Mutations in a minibinder against an EVE domain-containing protein

The target was an EVE domain-containing protein from Hyphomicrobiales.

Target sequence: MKLYTFICKNKTNIWAGIGAGLWAVSDADPSIMKARRTRSYNIRPGNIGLIYCSDESSKSLTTPFIFVSAPDPEETEKDVWPEEWKMPFRIHPLGTPRKEWNAHEAAKALPFNTASQNTNVTSVFKAVGTAVFTPIEIGDEDWAMILDRLADKTSAGSK

Starting binder sequence: MTPKELNIIQQKLYDDLQKIKKTGDDDAQLKAIDDAIEEVSALKEKNAAYSPAIVGIANNFLDYLEDLREEVKASSSSSSSSSN

Folding the sequences together gives this model.
């Protein structure tokens, strides 16, 4: 199954996006934005997402979510964050942004990474601007572990 | 008020709280946390009827502030009971 990850350094921006049920991506050079636009056409409602928080003191995974809409390649979001962010999409959060999982611990535990033993969490979780909208291929067990650590029981159990 | 304006306020409050945390002054931290809770709760209440986005944004920050307050209280109690 395809997991999409999104970097943010700013916790208040994470809390605002999750709180508003909305996410978007930073602006970038035209060639990077063209690649993001192309990749975004593969994203559909029901695809799964995850936030990668890279604040100054730690790197963590937070808030699994479901895409409610595809990214809009023609739009700029101006009303939720102090910055203008591109290609907005609606999300259904499956957990609270205050639940976090240390990215190094997650990289060690998640089955999709155990064979490679890759300790570079930026690489493992594709946490770089040039990889935005590039999926991570994970198994059902990976997603189950992510939900177990980070999801609200009410949201995750409603299947 | 707009969701963006609330986020700007909360970002400033968050940044100020990180500075106070570095001082190690637990009483100053608890005061600043309580002041932030009061301010954000008032903004949430004023806007709740008109903006589900503001309610969601405020709730996430308020939950952070409540967790932070409990963390500081727990740390402060341990320090008080130590050999100092």
């Amino acid at each position: 199954m395809k997991l999409y990850t999104f970097i943010c350094k700013n916790k208040t921006n994470i809390w605002a996006g999750i709180g508003a049920g909305l996410w978007a991506v930073s602006d970038a050079d035209p060639s990077i934005m063209k690649a993001r636009r192309t990749r975004s056409y593969n994203i559909r409602p029901g695809n799964i997402g995850l936030i990668y928080c890279s604040d100054e003191s730690s790197k963590s995974l937070t808030t699994p979510f479901i895409f409610v809409s595809a990214p809009d390649p023609e739009e700029t979001e101006k009303d939720v964050w102090p910055e203008e962010w591109k290609m907005p999409f609606r999300i259904h959060p499956l957990g609270t942004p205050r639940k976090e999982w240390n990215a190094h611990e997650a990289a060690k535990a998640l089955p999709f990474n155990t064979a490679s033993q890759n300790t570079n969490v930026t690489s493992v979780f594709k946490a770089v601007g040039t990889a935005v909208f590039t999926p991570i291929e994970i198994g059902d067990e990976d997603w189950a572990m992510i939900l177990d650590r980070l999801a609200d029981k009410t949201s995750a159990g409603s299947k | 008020m707009t969701p963006k304006e609330l986020n700007i306020i909360q970002q400033k409050l968050y940044d100020d709280l990180q500075k106070i945390k570095k001082t190690g002054d637990d009483d100053a931290q608890l005061k600043a946390i309580d002041d932030a809770i009061e301010e954000v709760s008032a903004l949430k209440e004023k806007n709740a009827a008109y903006s589900p986005a503001i309610v969601g944004i405020a709730n996430n920050f308020l939950d952070y502030l409540e967790d932070l307050r409990e963390e500081v209280k727990a740390s402060s109690s341990s320090s008080s009971s130590s050999s100092n």

All structures and binding effects described here were predicted computationally, and none was measured.

The first mutant carried A53G, in binder helix 3, where the alanine rested against target A20. Predicted binding weakened relative to the starting sequence, which remained the working design, the best so far and the base for each new mutant. The glycine lost A20 and only grazed target G19. Removing the methyl group probably cost a small hydrophobic contact, and glycine also tends to destabilize helices.

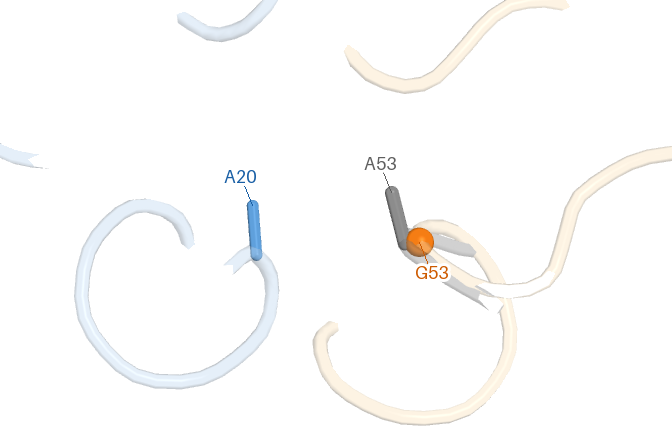
Binder mutation A53G beside target A20, with the old side chain in gray, the new one in orange and the target in blue. Only one of the repeated predictions is pictured each time, with dashes for its possible hydrogen bonds; some don't hold up in repeat predictions, and the text doesn't count them.

A53Y replaced the same alanine, next to target A20, with a large aromatic residue. In this mutant, interaction with the target was predicted to be strongly disfavored. The tyrosine still touched A20 and added a hydrogen bond to target R90, so the contacts alone did not explain the drop. The ring may have been too bulky for the helix to sit comfortably here.

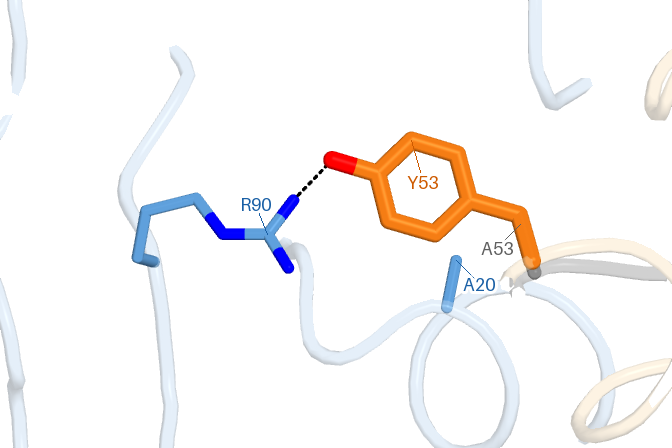
Binder mutation A53Y with target A20 and R90.

I8F changed a helix 1 isoleucine that lay against target P82. The binder bearing it underperformed the working design in the prediction. The phenylalanine found no stable contact with the target, and binder K4 lost its contact with target V80. Both side chains are hydrophobic, so shape was the likely difference, with isoleucine fitting better against the proline ring.

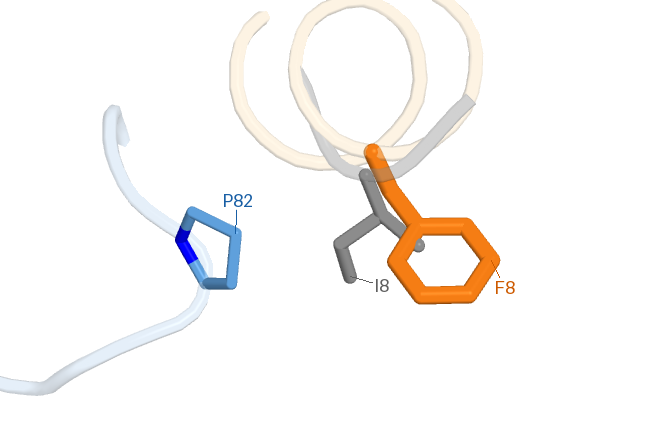
Binder mutation I8F with target P82.

K4H altered a helix 1 lysine that ran along the target loop of D79, V80, W81 and P82, its backbone hydrogen-bonded to that of D79. Introduced into the working design, the mutation loosened predicted binding. Histidine kept the backbone bond and the contacts with D79 and P82, and bonded to the W81 backbone, but no longer lay against V80 and W81. Elsewhere, binder N7 reached target P82 and binder D67 reached target R98. These gains apparently did not make up for a long, flexible side chain able to follow the loop.

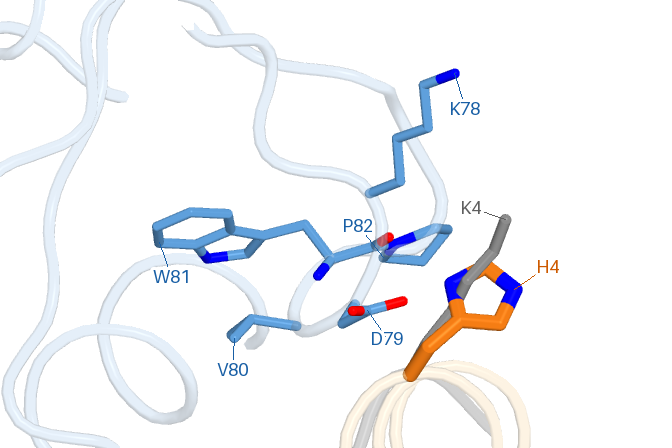
Binder mutation K4H with the target loop from K78 to P82.

A53E and Y64D were made together in helix 3, where the alanine touched target A20 and the tyrosine touched target W15. Scoring the pair suggested much poorer predicted binding. Binder E53 still met A20, and binder D64 met both W15 and target R98. Carboxylates are costly to bury against nonpolar groups, which could have counted against either mutation, but their effects could not be separated.

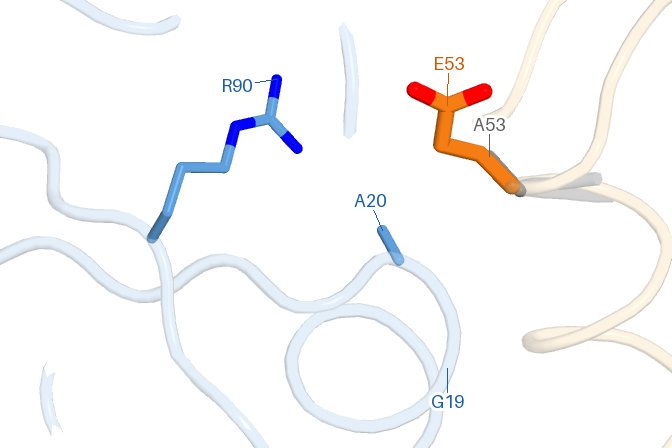
Binder mutation A53E with target G19, A20 and R90.

I8S and A53S put serines at the positions facing target P82 and A20, respectively. With both, the modelled binder appeared to bind less tightly than the working design. Binder S53 stayed against A20, but S8 only skimmed P82, and binder K4 lost its contact with target V80. Trading hydrophobic surface for small polar groups was a plausible cause at either site.

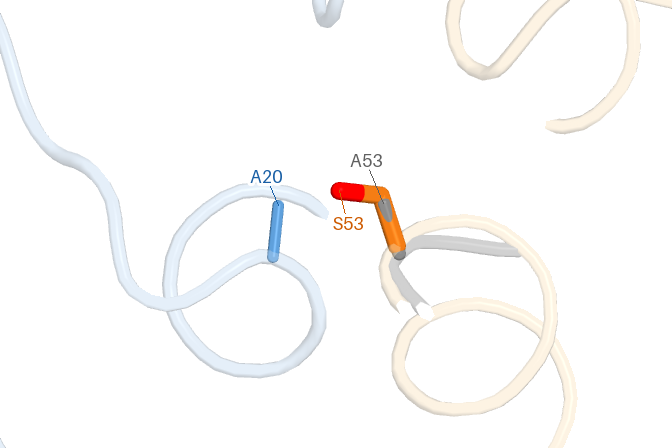
Binder mutation A53S with target A20.

The next mutant combined K4H, at the lysine lying along target D79 to P82, with G56L, at a helix 3 glycine in marginal contact with target G19. Predicted binding weakened sharply relative to the working design. The histidine retained the backbone bond and touched target D79, V80 and P82. The leucine settled against G19, while binder A53 and I57 both lost target A20. Because K4H alone had cost less, the leucine probably added to the damage, perhaps by propping helix 3 away from the target.

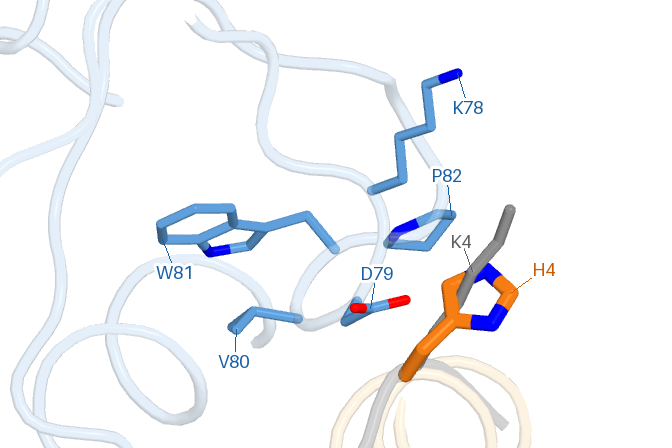
Binder mutation K4H with target K78, D79, V80, W81 and P82.

Q11S shortened a helix 1 glutamine that hydrogen-bonded to target N10 and T12. Under this mutation, interaction with the target was predicted to be essentially unaffected, and the working design kept its glutamine. The serine touched T12 but made neither hydrogen bond. Those bonds probably contributed little overall, as often happens when water can satisfy the same groups.

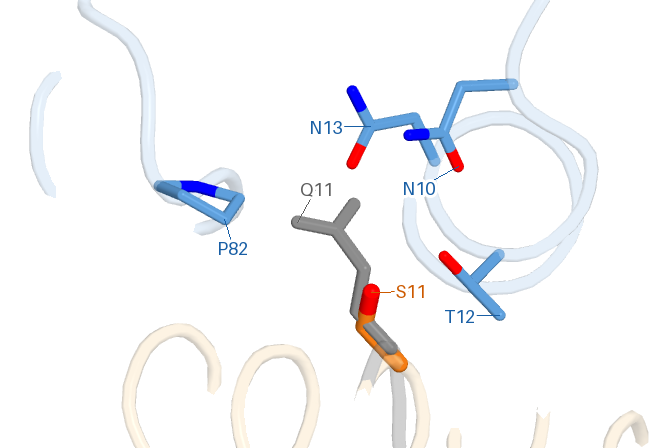
Binder mutation Q11S with target N10, T12, N13 and P82.

P3K and Y14Q both fell in helix 1, where the proline brushed target D79 and V80 and the tyrosine leaned on target T12 and W15. The binder bearing them was predicted to underperform the working design by a wide margin. Binder K3 contacted V80, while Q14 held T12 but lost W15, and binder I57 lost target A20. Removing an aromatic partner of the tryptophan was a likely cause, though the lysine could have shared the blame.

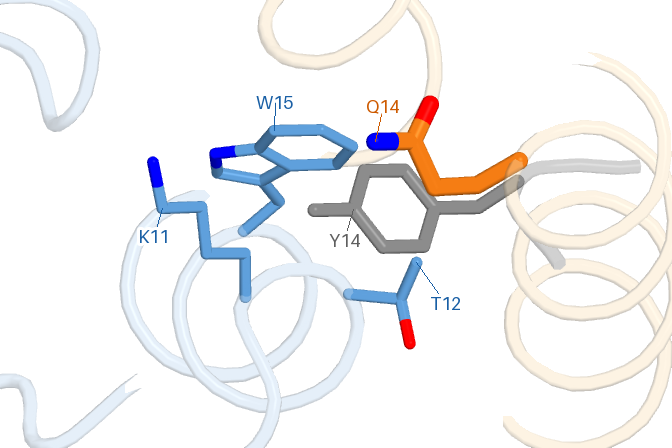
Binder mutation Y14Q with target K11, T12 and W15.

K4P replaced the lysine that followed target D79 to P82 and shared a backbone hydrogen bond with D79. Built into the working design, it loosened computed binding. The proline touched target D79, V80 and W81 but lost P82 and the hydrogen bond. Binder N7 gained target P82 but lost A16, and binder D67 gained target R98. Binder A53 and I57 lost target A20 and G19, respectively. Proline has no backbone NH to donate and little reach, which probably made it a poorer match for the loop.

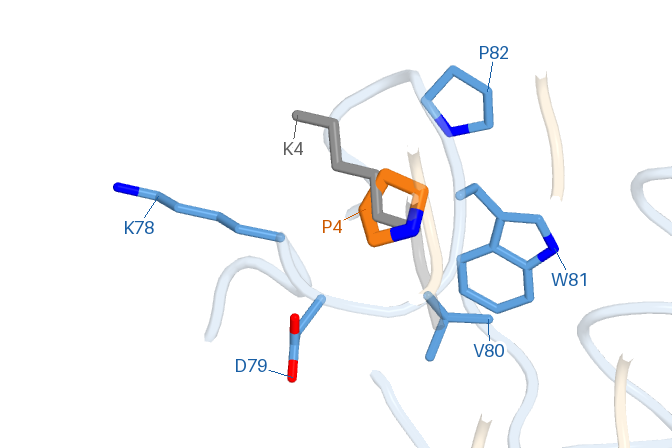
Binder mutation K4P with target residues K78 to P82.

Q11M and I57T changed the glutamine bonded to target N10 and T12 and a helix 3 isoleucine that covered target A16, G19 and A20. Scoring this mutant suggested better predicted binding, and it became the working design. Binder M11 lay against target T12 and P82, while T57 touched only A16. The methionine may have helped by spanning the target's helix and loop with a flexible nonpolar chain. Neither mutation was tested alone, however, so the gain belonged to the pair.

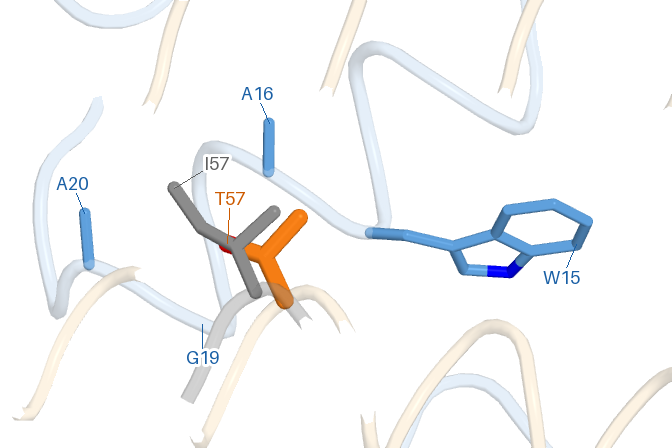
Binder mutation I57T with target W15, A16, G19 and A20.

M11I and D67M altered the new methionine, between target T12 and P82, and a helix 3 aspartate that formed a salt bridge with target R98. With these mutations, the modelled binder appeared to bind far less tightly than the working design. Binder I11 kept the same partners, M67 touched R98 without a charge to pair with it, and T57 gained a hydrogen bond to the backbone of target A16. The lost salt bridge was one likely cause, and a poorer fit of the stiffer, branched isoleucine was another.

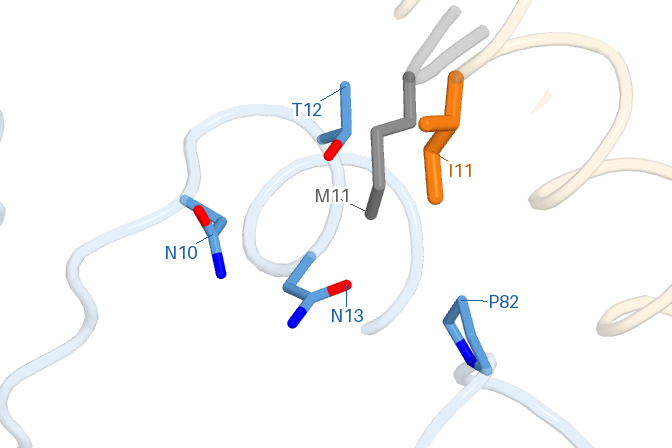
Binder mutation M11I with target N10, T12, N13 and P82.

P3V replaced the proline near the start of helix 1, which made only glancing contact with target D79 and V80. Predicted binding improved relative to the working design, and the mutation was carried forward with Q11M and I57T. The valine nestled against target A16 and V80. A compact hydrophobic side chain seemed to suit this nonpolar patch, where the target's helix and loop lie close together.

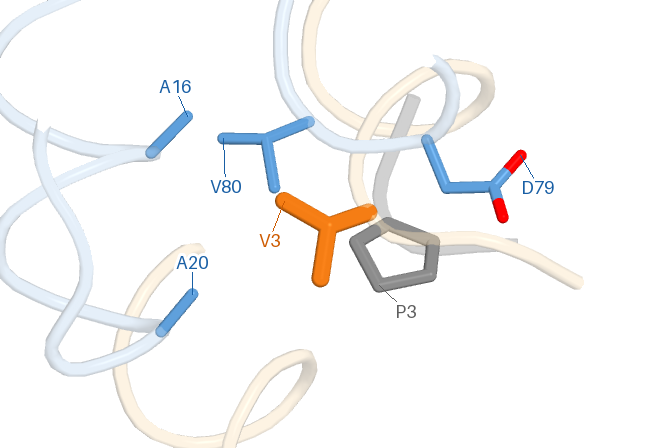
Binder mutation P3V with target A16, A20, D79 and V80.

N7F was paired with D67L. The helix 1 asparagine touched target A16 and hydrogen-bonded to target T12, N13 and the V80 backbone, while the aspartate paired with target R98. In this mutant, the predicted interaction was heavily disfavored compared with the working design. Binder F7 touched target T12, N13, A16, W81 and P82 but made no hydrogen bonds, and L67 met R98 without a salt bridge. Binder T57 gained a bond to the A16 backbone, but V3 lost A16, I8 lost P82, and K4 lost a hydrogen bond it had been making to the P82 backbone. Broader nonpolar contact apparently could not replace specific polar interactions, though each mutation's share was unknown.

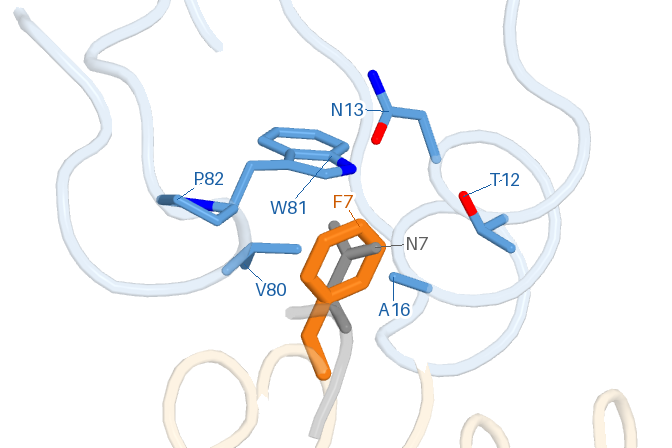
Binder mutation N7F with target T12, N13, A16, V80, W81 and P82.

N60A and F61M changed neighboring helix 3 residues that both touched target W15. The asparagine also bonded to the W15 backbone and contacted target P97. The binder bearing them was predicted to perform like the working design, and neither was kept. Both new side chains still met W15, although the asparagine's other interactions disappeared, as did the bond from binder K4 to the backbone of target P82. These positions seemed tolerant while W15 stayed covered, unless opposing effects had cancelled.

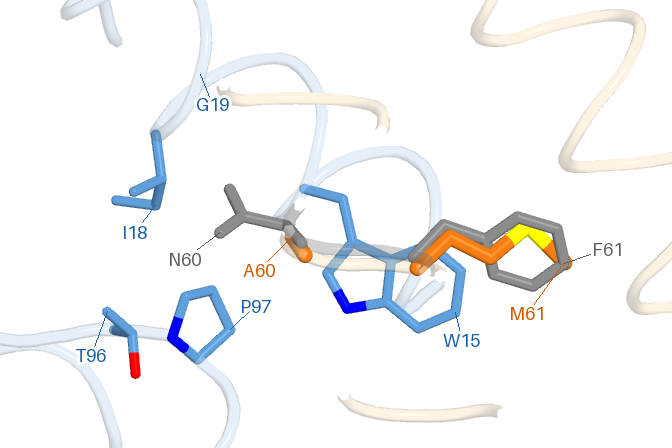
Binder mutations N60A and F61M with target W15, I18, G19, T96 and P97.

T2R and N60F replaced a loop threonine that scarcely reached target D79 and the asparagine facing target W15 and P97. Added to the working design, they left predicted binding about the same and were not adopted. Binder R2 formed a salt bridge with D79, and F60 spread over target W15, I18, G19, T96 and P97. The hydrogen bond to the W15 backbone was lost, along with that from binder K4 to target P82. The gains may have offset the losses, or the new contacts may simply have been worth little.

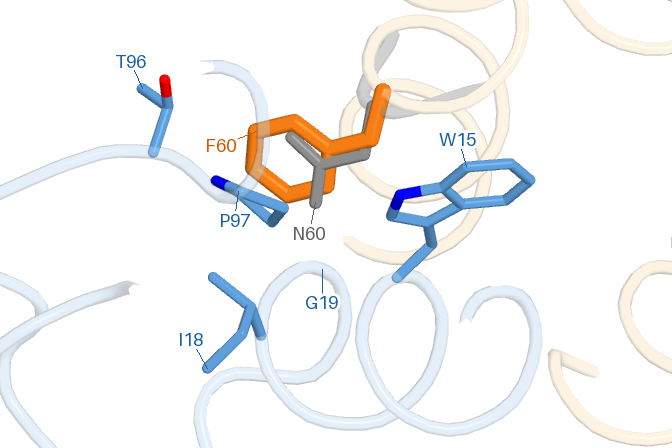
Binder mutation N60F with target W15, I18, G19, T96 and P97.

E66V changed a helix 3 glutamate in faint contact with target R98. Scoring it suggested essentially unchanged predicted binding, and the working design stayed as it was. The valine likewise hardly reached R98, so this position probably lay too far toward the rim for its charge to matter.

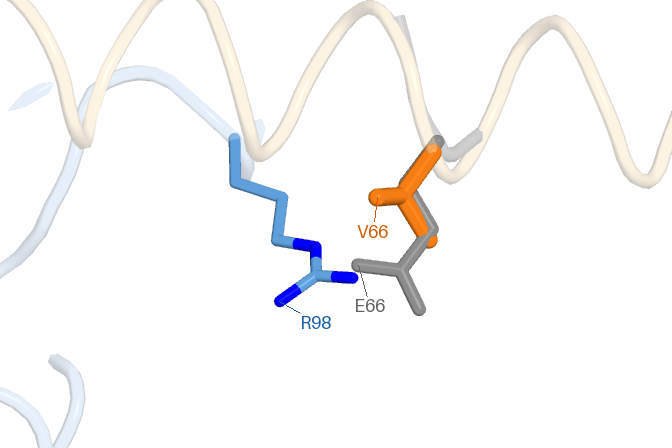
Binder mutation E66V with target R98.

The best design overall carried P3V, Q11M and I57T. It was predicted to bind far better than the starting binder, and its interface was modelled with confidence.

Final binder sequence: MTVKELNIIQMKLYDDLQKIKKTGDDDAQLKAIDDAIEEVSALKEKNAAYSPAIVGTANNFLDYLEDLREEVKASSSSSSSSSN

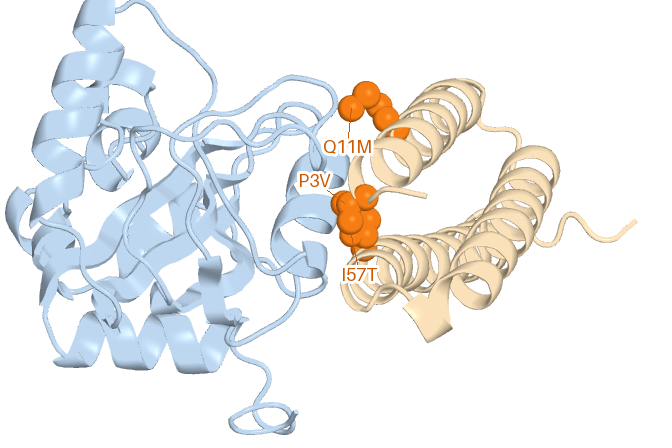
The final complex, with the target in pale blue, the binder in pale orange and the side chains changed by P3V, Q11M and I57T as orange spheres.

Taken together, the predictions favored a binder whose helix 1 joined the target's helix around T12 to A16 with its loop from D79 to P82. That meant a compact hydrophobic valine at position 3, lysine at 4 to follow the loop with its backbone free to bond to D79, and isoleucine at 8 against P82. Evidence from paired mutations also pointed to a hydrogen-bonding asparagine at 7 and to methionine at 11 together with threonine at 57. On helix 3, the predictions favored alanine at 53 and probably little bulk at 56, facing target A20 and G19. Paired mutations further supported keeping binder Y14 and Y64 against target W15, and an acidic residue at 67, which joined binder D63 in pairing with target R98. Binder positions 2, 60, 61 and 66 tolerated the changes tried. The predictions argued against aromatic bulk at 8 or 53, glycine at 53, and histidine or proline at 4, and, less directly, against putting charge on the nonpolar patches or trading the polar interactions at 7 and 67 for hydrophobic contact.